The surface our binder covered belongs to MntR, a bacterial transcriptional regulator. It is largely helical, with phenylalanines, leucines and isoleucines lying among a few charged side chains. Every structure and every shift in binding that follows was computed from predicted interfaces, and none was measured.

Here is the target: MEEKLSKSLEDYLEAILIIKKQKGEVRVKDLMSFFNYKVSSVNQAIKQLKAKELVEHESYGNIKLTEKGKNLAKQVYKKHTLLVEFLSSILQIEQNIAERDACSFEHFIHEETYRKFKKMVKFFNKNTECLKLLQKIIGEEK

We started from this 66-residue minibinder, with two helices facing that surface: NEEEKEERLKELFEKLVKKVKRAKRYIERGRRSGSSKEREENFEKAIREYIEIYEIFQEILEVLEQ

Predicted starting complex, target first:
Amino acid sequence: MEEKLSKSLEDYLEAILIIKKQKGEVRVKDLMSFFNYKVSSVNQAIKQLKAKELVEHESYGNIKLTEKGKNLAKQVYKKHTLLVEFLSSILQIEQNIAERDACSFEHFIHEETYRKFKKMVKFFNKNTECLKLLQKIIGEEK
Amino acid sequence: NEEEKEERLKELFEKLVKKVKRAKRYIERGRRSGSSKEREENFEKAIREYIEIYEIFQEILEVLEQ
């Protein structure tokens, strides 16, 4: 039975994965900047993740995902990237807004819904005429 | 026959436009929501509408292939 993780803690796991990809290492300062949160909030989240064996962190050292933490982070990340692609490329929403909207809502996509949603995104990527029609309707609000 | 095909396509297009308008409205409501719960509910509704929109496109393509 897998532990259920709060939305907030899932956000941290995903952020650690993203920052690691961007910078090669993750520190508390990076998470403070990523979320625009105070150090006390970030430290409390890391303490909780550490207690759940999802991250490793020594004082003043890097924050690292365990294998369990990495797997959970990847599950959240796949939903994030799919949502960003849908919002930005298909619905033509500005990239920064698409990223924010994806973050606020990715945690609530049930796996079955994710699978159908993925098929829908792939359909529009492959069917340019359908995509153009959808975008025209969206822009004209018919 | 071709007249029936044309009428079916007209029906599908009208349904498509209505659902796109509804889905856009849900996105807009979600983005304006003051609470996390309302935002999540509206975005979920928008996603369900877009999945149905995709299904309508598939049906349109099937009719066109006849």

The first mutant was L61H, on the binder's second helix, where the leucine rested against the target's F123 and C130. If tested, it was expected to come out far behind the starting design, which remained the current lead. No reliable pose emerged, perhaps because this interface could not accommodate a more polar side chain there.

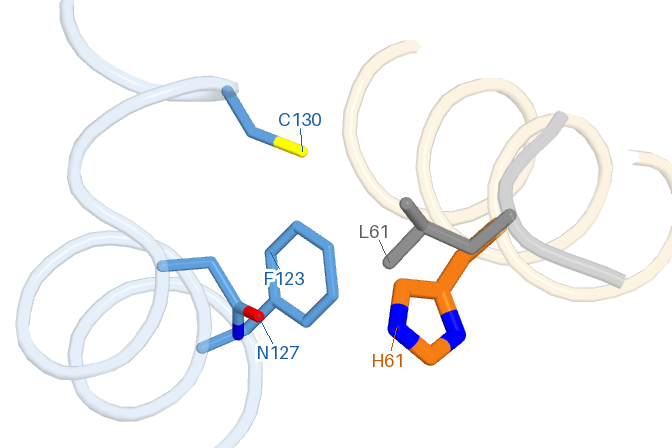
The binder's L61H is shown with target F123, N127 and C130, with the old side chain gray, the new one orange and target residues blue. In every panel, a dashed line is a polar contact in that particular model; the text follows the consensus of the predictions, so the two can differ.

Next came I47M, at an isoleucine touching the target's F105 and F117. Relative to the current lead, predicted binding was worse. The binder sat differently, with methionine against F105, F108 and I109, so the flexible chain may have held this design less well against F117.

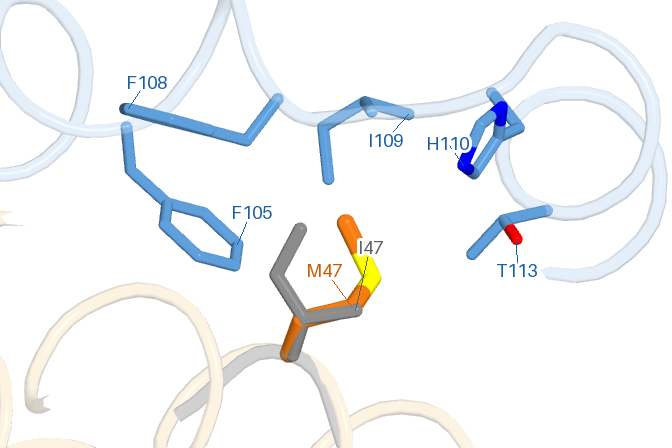
I47M is shown with target F105, F108 and I109, the old binder overlaid on the new pose.

In I27M/Y54F, the isoleucine had grazed target L87 and I93, while the tyrosine lay against K119, M120 and F123. With both applied, modelled binding went up, making this the current lead. M27 also brushed D101, and F54 kept the tyrosine's partners. Shedding a hydroxyl may have suited those greasy neighbours, though neither change was tried alone.

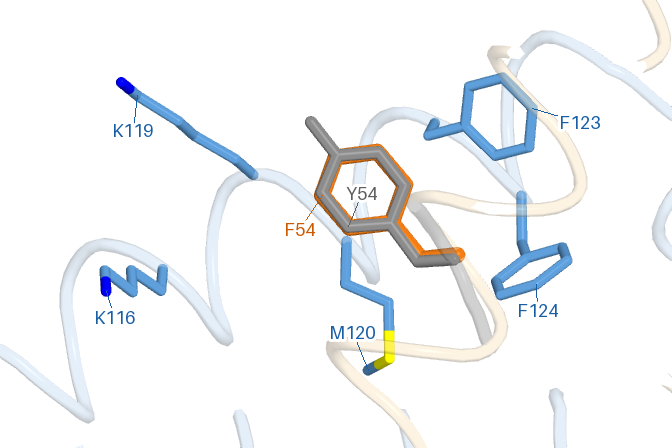
Y54F is shown with target K119, M120 and F123.

L16F replaced a first-helix leucine that touched target I137. It was expected to finish level with the current lead and was not kept. The pose shifted, and the ring reached M120, F124 and L134, but the binder's V20 and K24 lost their hold on I138. Gains and losses apparently cancelled.

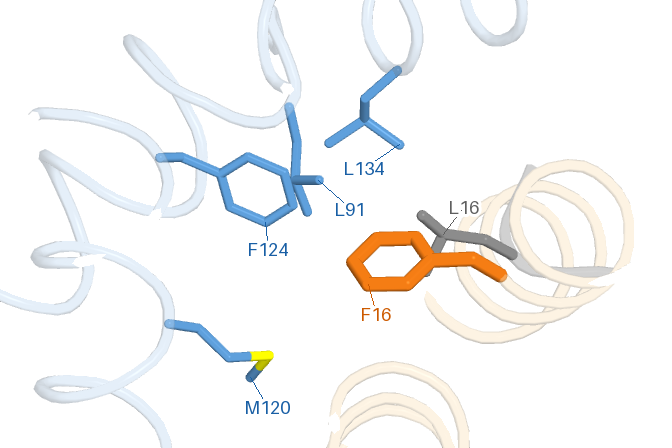
L16F is shown with target M120, F124 and L134, the old binder overlaid on the new pose.

Then we had R31V/E44Q/I47L/F57L. The binder's R31 formed a salt bridge with target D101, E44 had no steady partner, I47 touched F105, I109 and F117, and F57 nestled among F123, F124, C130, L133 and L134. Against the current lead, predicted binding was far worse. There was no dependable pose; losing both a charge pair and a well-surrounded ring was a plausible cause.

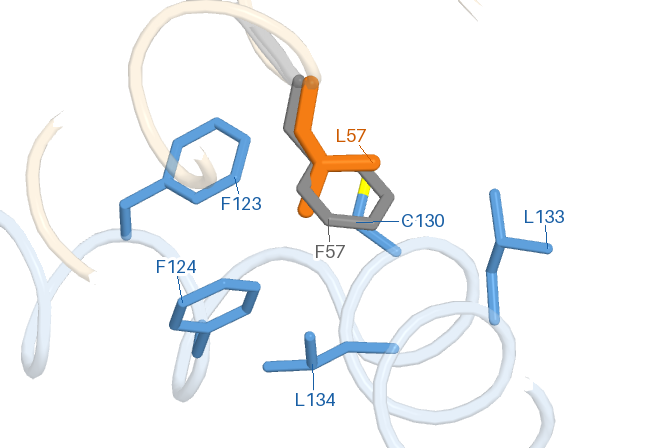
F57L is shown with target F123, F124, C130, L133 and L134.

R31A/F43Y/E44Q/F57Y revisited three of those positions and added the binder's F43, which leaned on target F105. Computed binding fell steeply, again without a trustworthy pose. The salt bridge could no longer form, and hydroxyls may have been unwelcome in nonpolar surroundings, but the effects could not be separated.

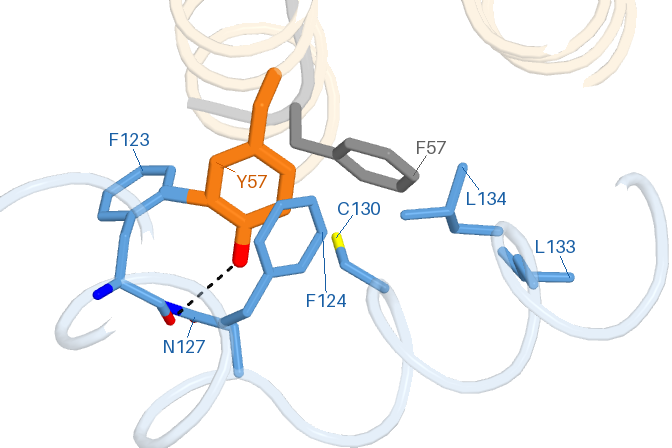
F57Y is shown with target F123, F124, C130, L133 and L134.

E44A/Y50P changed the unpartnered glutamate and a tyrosine resting on target F86 and L91. If tested, it was expected to trail the current lead badly. No convincing complex formed. Proline was the likelier culprit, since it removes the ring and disrupts a helix's backbone hydrogen bonds.

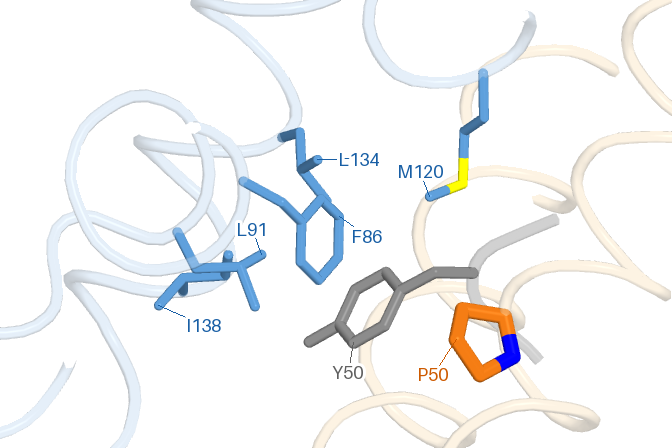
Y50P is shown with target F86, L91 and M120.

Q58S shortened a glutamine lying against target F123. Relative to the current lead, predicted binding was far worse. Serine only skimmed the ring, and the binder's R31 gained packing on D101. Those small differences did not explain so large a drop.

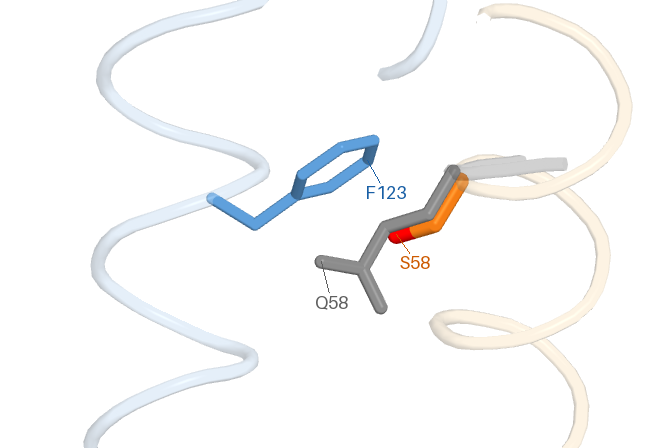
Q58S is shown with target F123.

I51L moved the branch point of a side chain touching target K116 and F117. Modelled binding rose, and this became the current lead. Leucine kept those partners and reached M120, as did the binder's Y50. Its shape probably fitted this hollow more closely.

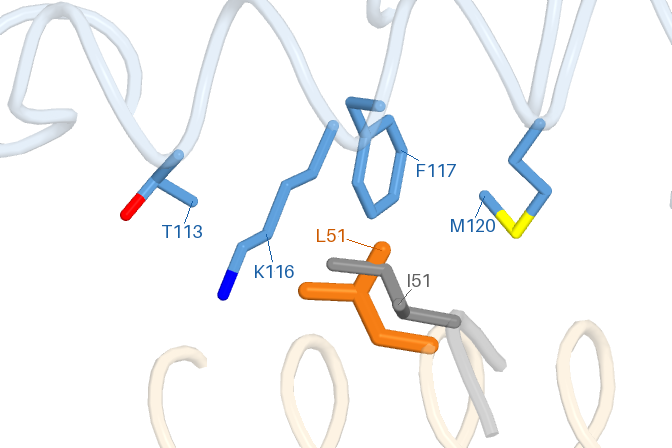
I51L is shown with target K116, F117 and M120.

In F13K/S33A/I47M/Y50W, the binder's F13 had touched target L133, and S33, in a loop, had no steady partner. I47 had met F105 and F117, and Y50 had met F86, L91 and M120. The mutant was expected to come out ahead, and it took over as the current lead.

K13 only grazed L133, and A33 stayed clear. But M47 now spanned F105, I109, T113 and F117, and the larger W50 added F117. Fuller packing may have explained the gain, although no change was isolated. Methionine alone had lowered predicted binding earlier, so its value possibly depended on its neighbours.

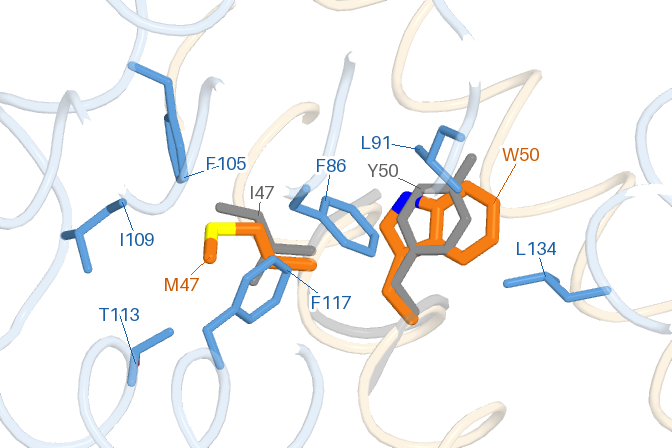
Y50W and I47M are shown with target F86, L91, F105, I109, T113 and F117.

We returned to L61H, with the leucine still against target F123 and C130. Relative to the current lead, predicted binding was about the same, and leucine stayed. Histidine kept F123 and traded C130 for a hydrogen bond to N127. Better packing elsewhere may have let this design tolerate a change the starting one could not.

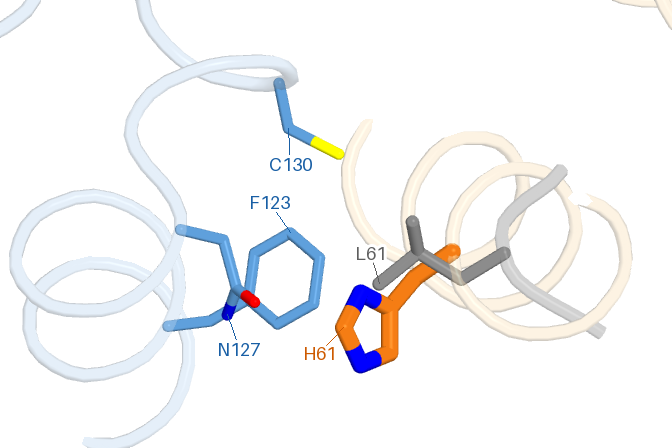
L61H is shown with target F123, N127 and C130.

E44R/L64M changed a glutamate that brushed target F105 and a leucine with no steady contact. Computed binding stayed flat, and neither was adopted. Arginine lay against F108 and hydrogen-bonded to its backbone, while M64 found no partner. The new contacts brought no evident benefit.

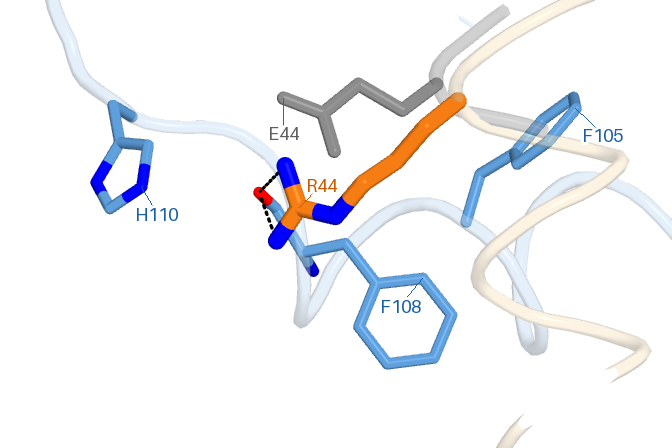
E44R is shown with target F105 and F108.

Next was K24Y/L51I/F54L/F57L. The binder's K24 had hydrogen-bonded to the backbone of target I138 and touched E141, while the other three covered much of the stretch from K116 to L134. If tested, it was expected to fall far behind the current lead. Y24 lacked the hydrogen bond, I51 lost M120, L54 lost K119, and L57 kept only F123 and F124. Thinner packing along the second helix probably contributed.

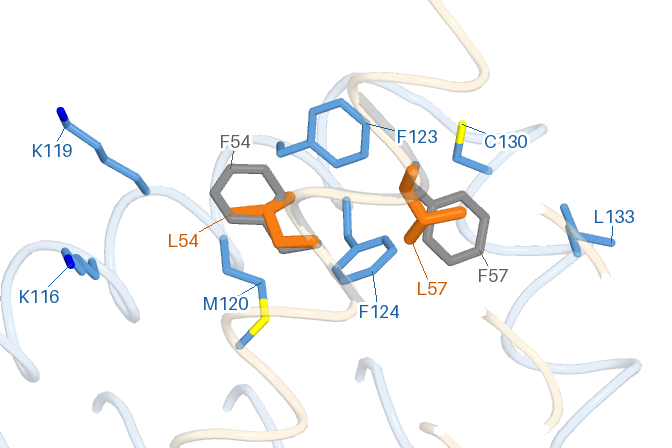
F57L and F54L are shown with target K119, M120, F123, F124, C130 and L133.

E44R then appeared alone, replacing the glutamate beside target F105. Predicted binding matched the current lead, which stood. The same F108 contacts formed; perhaps pinning down a long, flexible side chain cost as much as they offered.

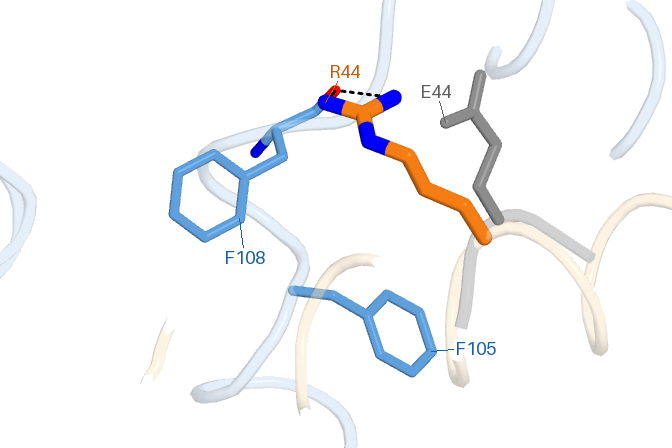
E44R is shown with target F105 and F108.

In K24L/E28K/S36G/L61H, the binder's K24 had held target I138 and E141, E28 had been free, S36 had skimmed F108, and L61 had touched F123 and C130. Modelled binding held steady, and the changes were set aside. L24 touched I138 without the hydrogen bond, K28 and G36 had no steady partners, and H61 again bonded to N127. The lysine's bond thus seemed dispensable, at least in this company.

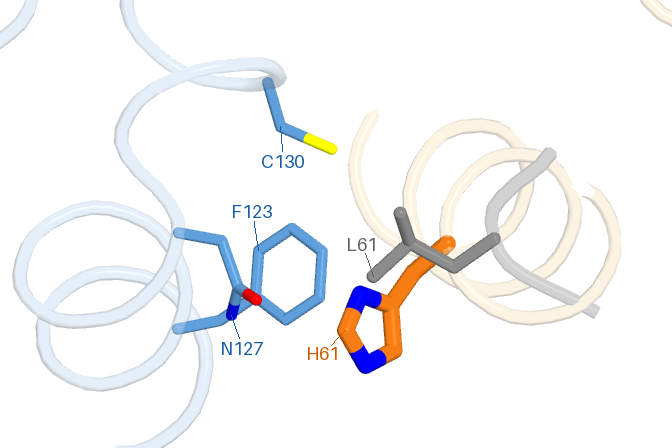
L61H is shown with target F123, N127 and C130.

R31P/E40Q/F43Q/F57L altered the binder's partners for target D101, F108, F105 and the pocket around F124, respectively. It was expected to land far behind the current lead. No credible pose was found, plausibly because a helical proline came together with the loss of a salt bridge and two aromatic rings.

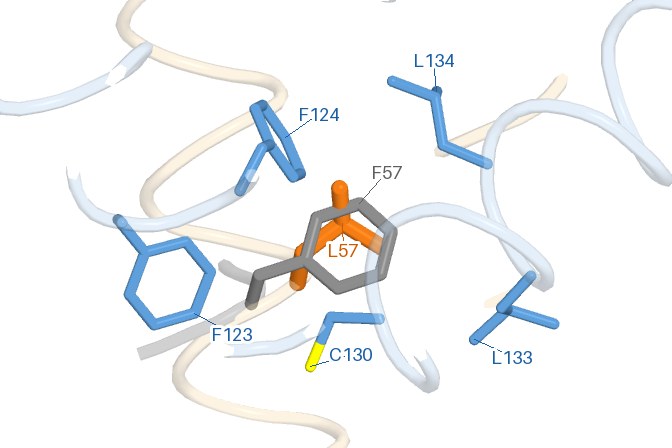
F57L is shown with target F123, F124, C130, L133 and L134.

The best design therefore carried F13K/I27M/S33A/I47M/Y50W/I51L/Y54F. It had a confident modelled interface and was predicted to bind far better than the start.

Its sequence was: NEEEKEERLKELKEKLVKKVKRAKRYMERGRRAGSSKEREENFEKAMREWLEIFEIFQEILEVLEQ

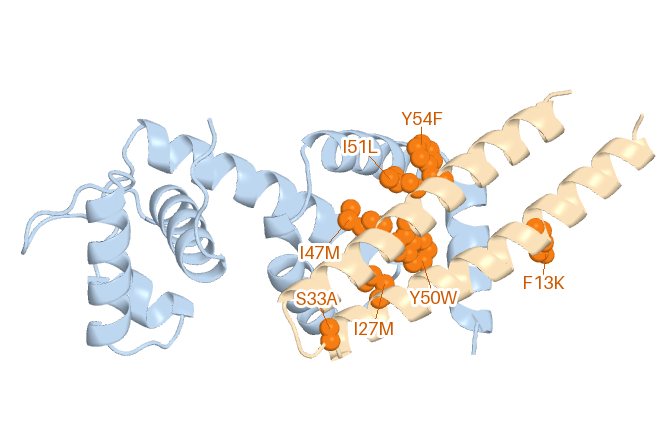
The final complex is shown with the target pale blue, the binder pale orange and side chains differing from the start as orange spheres.

So what did this target want? The predictions favored large nonpolar side chains along the binder's second helix: leucine at 51 reaching target M120, phenylalanine at 54 beside F123 and, in combination, methionine at 47 and tryptophan at 50 around F117. On the first helix, L16 and V17 covered target I137, with V20 also reaching I138.

They also favored keeping the binder's Q58, along with F57 in its pocket, F43 on target F105 and R31 paired with D101, although those last three were only replaced alongside other changes. Binder positions 24 and 44 looked more forgiving, as did 61 in the improved design. The things to avoid appeared to be helical prolines, smaller side chains at 54, 57 and 58, and the assumption that an extra hydrogen bond meant stronger predicted binding.